Reshaping a nanobody against an Oerskovia FeoA-like protein

The surface this nanobody covered was a run of beta strand with a helical patch on one side and a loop bearing a phenylalanine on the other. It was largely nonpolar, with arginines and an aspartate around its edges. It belonged to a ferrous iron transporter FeoA-like domain-containing protein from Oerskovia, and the sequence used may be just one domain of that protein.

The target: MNLAEVPPGTHVVLTSARAGARLTPTSDVRLRELGLRPGAGVTVALRTPFGGRVVLVGRRRIALDAATVRRFETAP

The starting nanobody: QVQLVESGGGLVQAGGSLRLSCAASGSSISLIVVGWYRQAPGKQRELVAAIFAVSPNKYADSVKGRFTLSRDNAKNTVYLQMNSLKPEDTAVYYCNVIAEREYWGQGTQVTVSS

Predicted structure:
Amino acid sequence: MNLAEVPPGTHVVLTSARAGARLTPTSDVRLRELGLRPGAGVTVALRTPFGGRVVLVGRRRIALDAATVRRFETAP
Amino acid sequence: QVQLVESGGGLVQAGGSLRLSCAASGSSISLIVVGWYRQAPGKQRELVAAIFAVSPNKYADSVKGRFTLSRDNAKNTVYLQMNSLKPEDTAVYYCNVIAEREYWGQGTQVTVSS
């Protein structure tokens, strides 16, 4: 189940990031700096315009667009 | 408590430009989504543009290439630069922030004359 398929209010663990080819290497570094890496606990909080999500990672709320959230695989 | 104040609206001739501002207080906007919506008389409110933490800005098809979002984290403000304005861009423009919940500004009127 990718992160876009996770219902709001649900906590998951990121397992991997797919090679989506739509993100730049700089974006991958930035995502990891924000805590979005394999093994991270993430809660999906809210939906955004254009199909994105607000997620909770550590103490941060981060608004991710649809392409970015579809890239992350998750497990319970 | 997040408060949003829009400014920069007004009357402009077709082909002209305006820059809208959405100044936020009460919370940082650096990692959250900020969106602009507009509502013309007799029409439903429509999404215009949104800025995200780590990705390209998104735009409605009707404004792509003419409107540009930017963010000034030091001023906690988002700007919507509107170029090549058309009469059909006439609307009240609303700033929207999604943080722990959704927040809206009061709206700013944009009127584009032919």

Residues are numbered sequentially along each chain, not by an antibody scheme. All structures and binding effects here came from computation rather than measurement.

In the starting model, the binder's Leu31 in CDR1 and Ala53 in CDR2 made backbone hydrogen bonds with the target's Ala63. The binder's Phe52 lay across the target's Thr48, Ala63, Leu64 and Asp65, while its Leu47, Ala50 and Lys58 gathered around the target's Phe50. Each variant was built on, and compared with, the best design up to that point, called the parent sequence.

The E100D variant's predicted binding paralleled that of the parent sequence. In CDR3, Glu100 had only brushed the target's Leu46 and Arg61, whereas the shorter aspartate settled against Arg61. Both side chains offer a negative charge to that arginine, which may be why the swap mattered little. It was not kept.

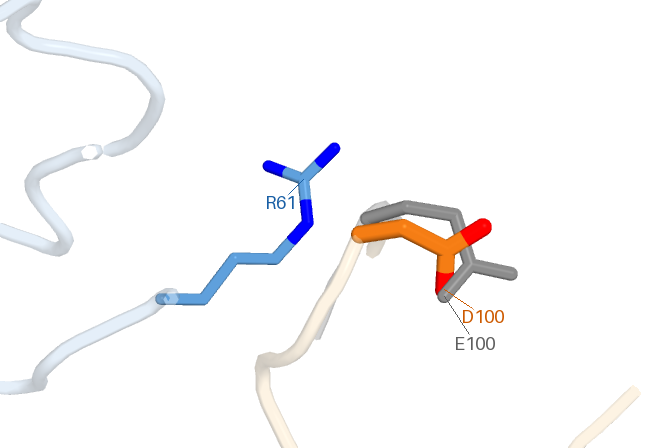
E100D beside the target's Arg61, with the old side chain gray, the new one orange and target residues blue, as in all the close-ups. These views use one predicted model apiece and draw its polar contacts as dashes; the text counts only contacts that most of the models share.

With V33L/S55A/Y59L/I98P, predicted affinity worsened. The variant could not be placed reliably on the target, so its contacts were unknown. In the parent sequence, Val33 had rested on the target's Thr48, Pro49 and Ala63, Ser55 had hydrogen-bonded to Asp65, Tyr59 had grazed Phe50, and Ile98 had leaned on Leu46. Alanine lacks serine's hydroxyl and proline could have bent CDR3, but no single change could be blamed.

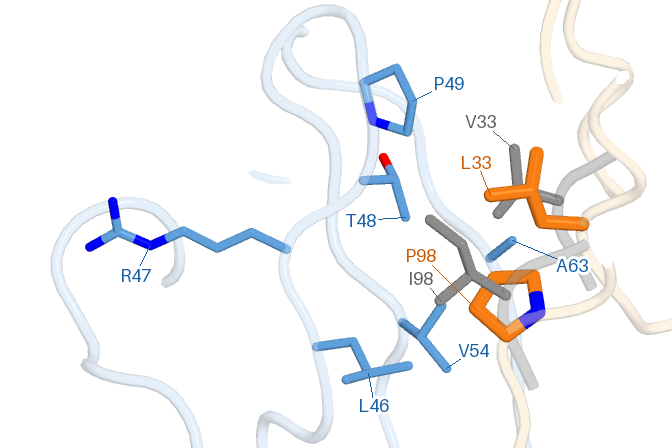
V33L and I98P with the target's Leu46, Arg47, Thr48, Pro49, Val54 and Ala63.

V54Q left modelled affinity about where it was. The binder's Val54, in CDR2, had sat against the target's helical Ser27, Arg30 and Leu31, while the polar glutamine only skimmed Arg30. The binder's Leu31 also lost its contacts with the target's Leu34, Arg60 and Ala63, and its Ile98 picked up Thr48. That small gain did not obviously explain the even result, and valine stayed.

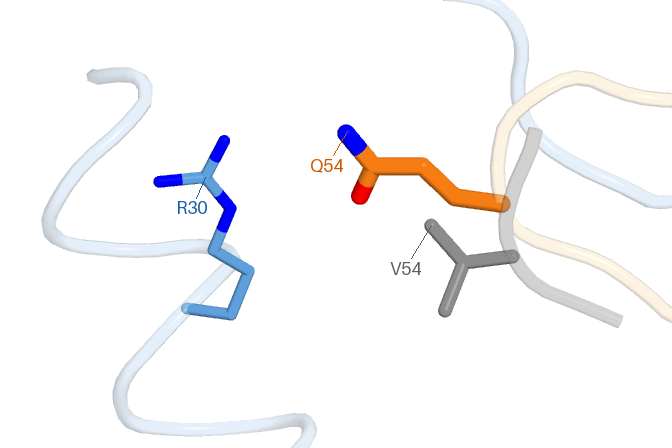
V54Q near the target's Arg30, with the old binder laid onto the new pose.

One would expect the N57P variant to bind far more tightly than the parent sequence. Neither asparagine nor proline at this CDR2 position made lasting contact with the target, so the interface offered no direct explanation. Proline restricts the backbone, and it may have held the loop in a shape suited to binding. This variant became the parent sequence.

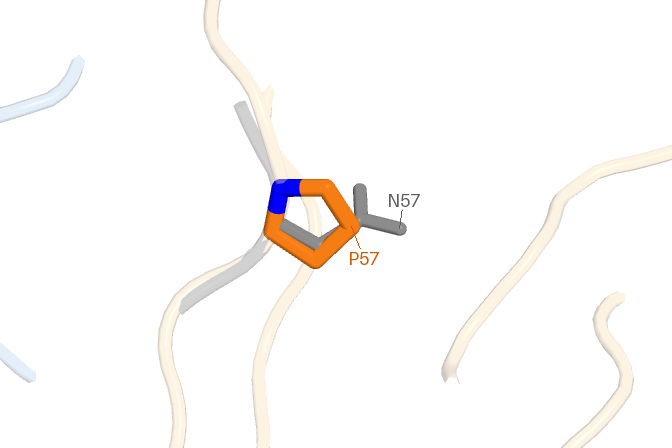
N57P, with no target residue close enough to be drawn.

Incorporating E100G was predicted to reduce affinity. Glycine stayed at the fringe of the target's Leu46 and Arg61, just as glutamate had. Losing the negative charge near the arginine could account for the decline, as could a floppier CDR3.

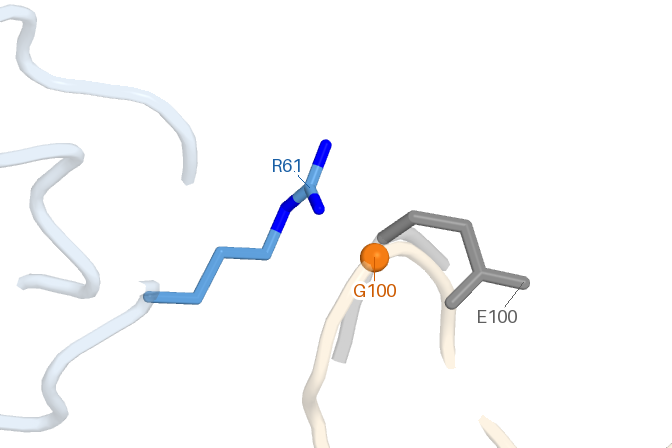
E100G beside the target's Arg61.

The binder with E100M was expected to bind less avidly than the parent sequence. Methionine lay against the target's Arg61 more fully than glutamate had, but it carries no charge. With aspartate tolerated and both glycine and methionine unfavorable, charge seemed to matter more here than close contact.

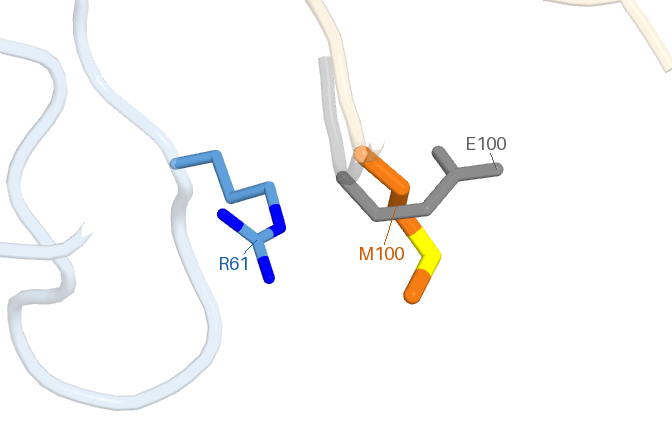
E100M beside the target's Arg61.

The A53P variant outperformed the parent sequence in predicted binding. Alanine's backbone hydrogen bond with the target's Ala63 gave way to contact between proline and that same residue, and the binder's Val33 let go of the target's Pro49. A compact ring that fitted against the strand and stiffened CDR2 may have more than repaid those losses. The change was carried forward.

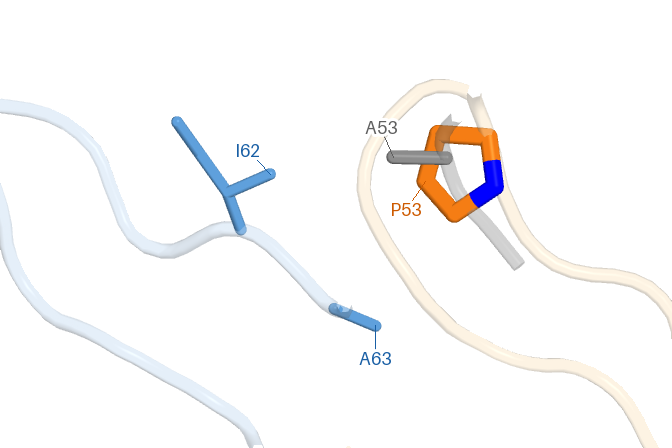
A53P with the target's Ile62 and Ala63.

For L31V/F52Y/P53I/E100R, computed affinity fell sharply. No dependable binding pose emerged. The changes disturbed the binder's Leu31, Phe52 and Pro53, all of which had met the target's Ala63, and put a positive charge where Glu100 had neighbored the target's Arg61. Crowding and repulsion were both plausible, but their effects could not be separated.

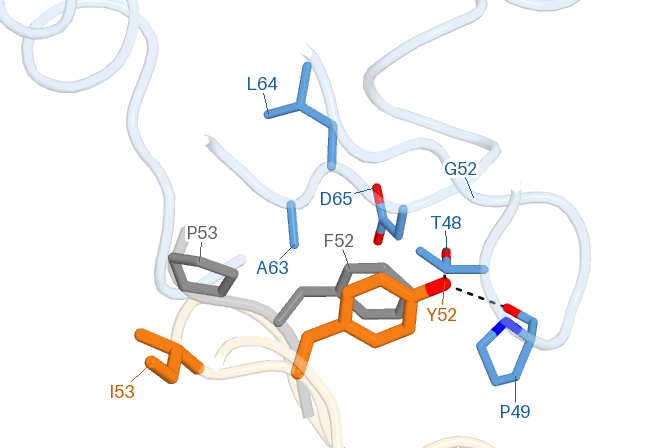
F52Y and P53I with the target's Thr48, Pro49, Gly52, Ala63, Leu64 and Asp65.

P53L greatly weakened predicted affinity. Leucine made only glancing contact with the target's Ala63, where proline had fitted snugly. The binder's Leu31 lost both its backbone hydrogen bond to Ala63 and its contact with the target's Leu34, although Val33 regained Pro49. Being nonpolar was apparently not enough at position 53, where a larger, more flexible residue seemed to unsettle the neighboring loop.

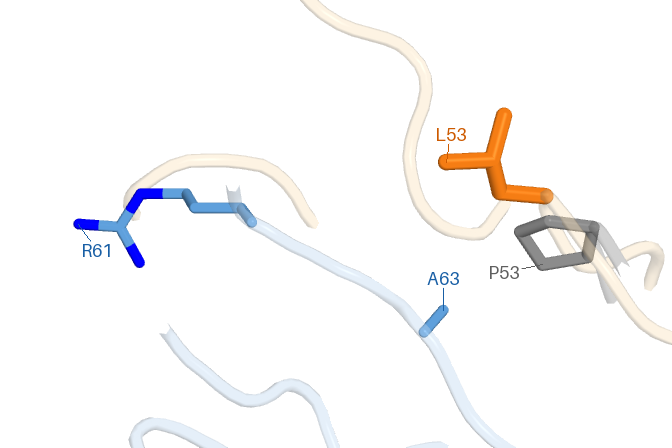
P53L with the target's Arg61 and Ala63.

The P53Y/V54W/A99Q/E100D variant would be expected to bind far more weakly than the parent sequence. Tyr53 met the target's Leu34 instead of Ala63. Trp54 also reached Leu34 and kept Arg30 and Leu31, but lost the backbone hydrogen bond that valine had made to the target's Ser27. Gln99 and Asp100 remained peripheral, while the binder's Val33 and Ile98 gained the target's Pro49. The aromatic rings may have been too bulky beside the helix, though neither was tested alone.

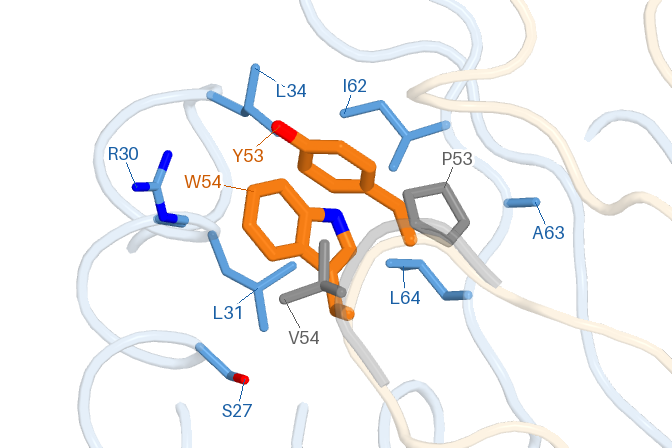
V54W and P53Y with the target's Ser27, Arg30, Leu31, Leu34, Ile62, Ala63 and Leu64.

Introducing P53E cut modelled affinity steeply. Glutamate found no stable partner in place of proline's contact with the target's Ala63. The binder's Leu31 again lost its hold on Leu34 and Ala63, Val33 shifted from Ala63 to Pro49, and Ile32 moved against Arg61 and Ala63. Since leucine and glutamate disrupted the same contacts, size and backbone shape looked like a better explanation than charge alone.

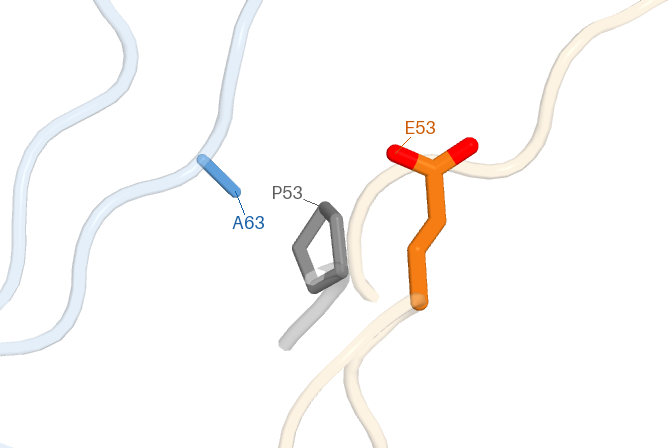
P53E near the target's Ala63.

The binder with I32L/K58H/E100D/E102D was predicted to bind more avidly than the parent sequence. In CDR2, Lys58 had by now been touching only the target's Phe50. Histidine kept that contact and added a hydrogen bond to Asp65, a fitting role for a ring that is both aromatic and polar. Leu32 and Asp100 touched the target only lightly, Asp102 had no lasting contact, and the binder's Leu31 gained the target's Ile62. His58 offered the most visible explanation, but it was never tested alone. All four changes entered the parent sequence.

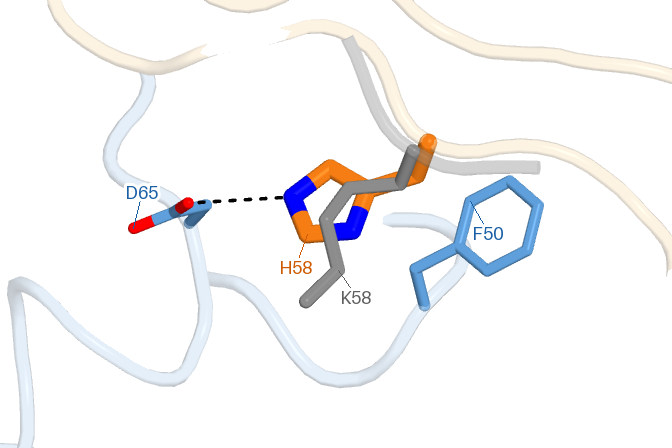
K58H with the target's Phe50 and Asp65.

The S55T variant matched the parent sequence in computed binding. Ser55, in CDR2, had hydrogen-bonded to the target's Asp65 and Thr68, and threonine kept only the bond to Asp65. A hydroxyl facing the aspartate may therefore have been the more important feature. Serine was retained.

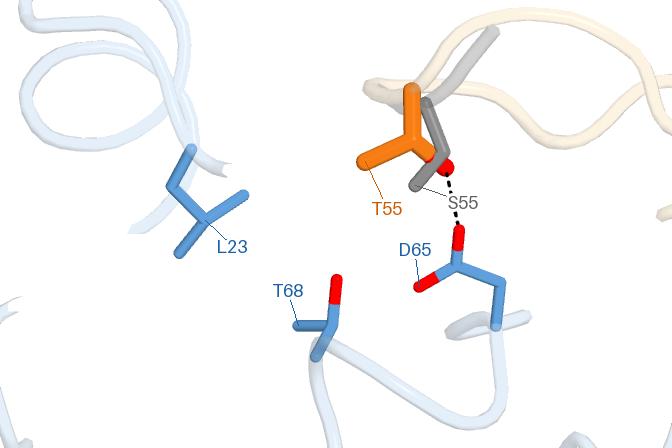
S55T with the target's Leu23, Asp65 and Thr68.

With V33M, predicted affinity dropped. In CDR1, Val33 had nestled against the target's Thr48 and Ala63, whereas methionine reached Pro49 instead. The binder's Leu32 gained contact with the target's Arg61, evidently without making up the difference. A short, branched side chain seemed to suit this spot on the strands better than a long, flexible one.

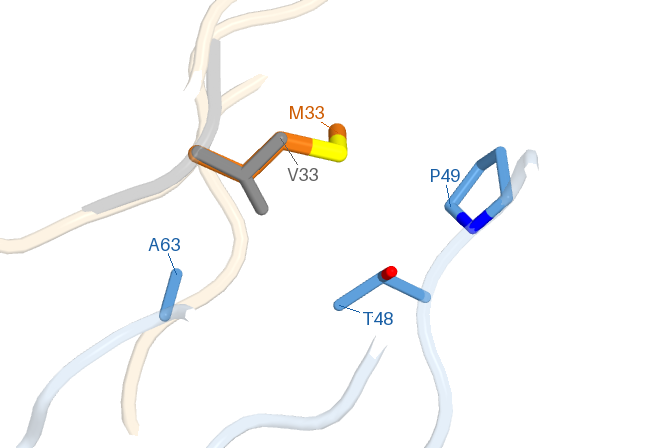
V33M with the target's Thr48, Pro49 and Ala63.

A99Y left expected affinity essentially unchanged. Ala99, in CDR3, had grazed the target's Leu46, Val54 and Arg61. Tyrosine lay against Arg61 and formed a backbone hydrogen bond with it. The closer contact brought no clear benefit, perhaps because a flexible surface arginine pays a price for being pinned down. Alanine stayed.

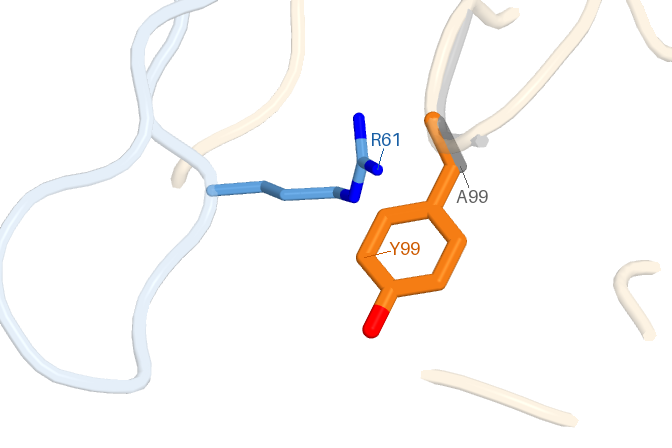
A99Y beside the target's Arg61.

One would expect V33L/P53F/Y59D/D100Y to bind much more weakly than the parent sequence. Leu33 kept the target's Thr48 but traded Ala63 for Phe50, and Phe53 left Ala63 for Leu34 and Ile62. Asp59 lost tyrosine's light touch on Phe50, and Tyr100 met Arg61 without a negative charge. Other nonpolar contacts came and went, and the binder's Ser55 lost its hydrogen bond to the target's Asp65. The pattern suggested that added bulk had shifted the interface, though it singled out no one change.

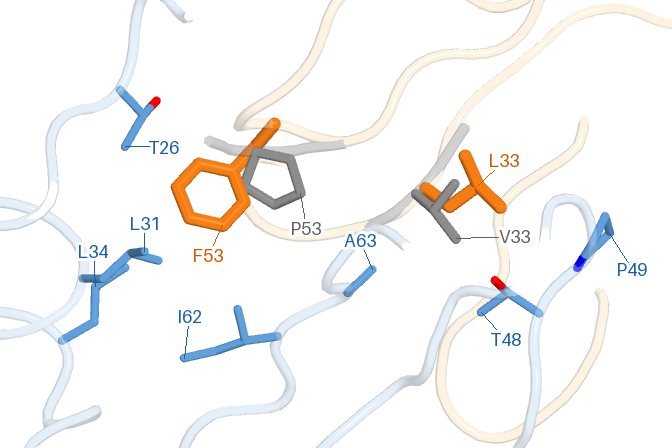
P53F and V33L with the target's Thr26, Leu31, Leu34, Thr48, Pro49, Ile62 and Ala63.

Incorporating R101V was predicted to reduce affinity greatly. Arg101, in CDR3, had only skimmed the target's Leu46, and valine made no lasting contact. The binder's Ile98 also lost touch with the target's Val54. Such small differences hardly explained so large a drop, although the arginine may have helped maintain the loop's shape.

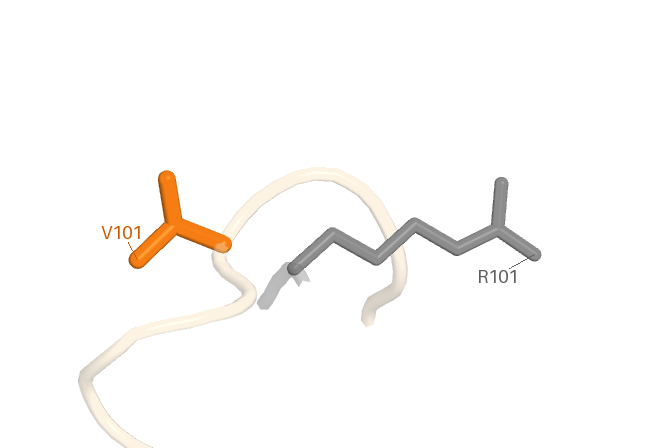
R101V, with the old binder laid onto the new pose and no target residue close enough to be drawn.

The best design overall was the parent sequence carrying I32L/A53P/N57P/K58H/E100D/E102D. It was predicted to bind far better than the starting nanobody, and its interface was modelled with confidence.

Its sequence: QVQLVESGGGLVQAGGSLRLSCAASGSSISLLVVGWYRQAPGKQRELVAAIFPVSPPHYADSVKGRFTLSRDNAKNTVYLQMNSLKPEDTAVYYCNVIADRDYWGQGTQVTVSS

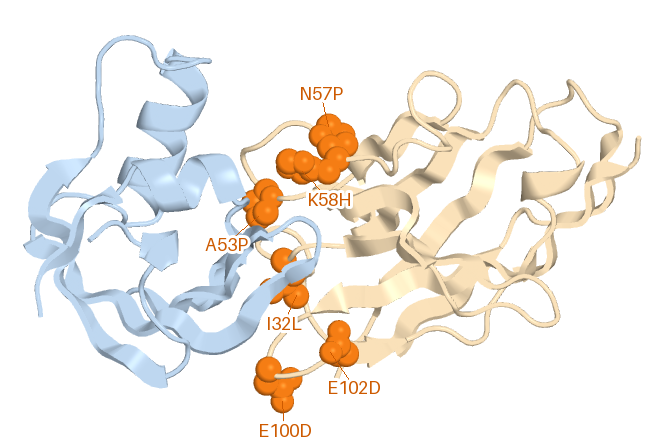
The whole final complex, with the target pale blue, the binder pale orange and the side chains that differ from the start as orange spheres.

The predictions favored a close fit around the target's Ala63 and the neighboring strands. That fit came from the binder's Leu31 with its backbone hydrogen bond, a short branched Val33, an aromatic Phe52 and a compact Pro53. Around this center, the binder's Val54 met the helical patch and its Ile98 covered the target's Leu46, Thr48 and Val54. The binder's Leu47, Ala50 and His58 surrounded the target's Phe50, while the target's Asp65 was served by His58 and a small hydroxyl side chain at binder position 55.

The predictions also favored an acidic residue at binder position 100, near the target's Arg61, along with Pro57 and Arg101, despite their having little or no contact. They argued against larger side chains at position 53, methionine at 33, removing the charge at 100 and valine at 101. On this surface, compact side chains and, by inference, well-held loops counted for more than added bulk.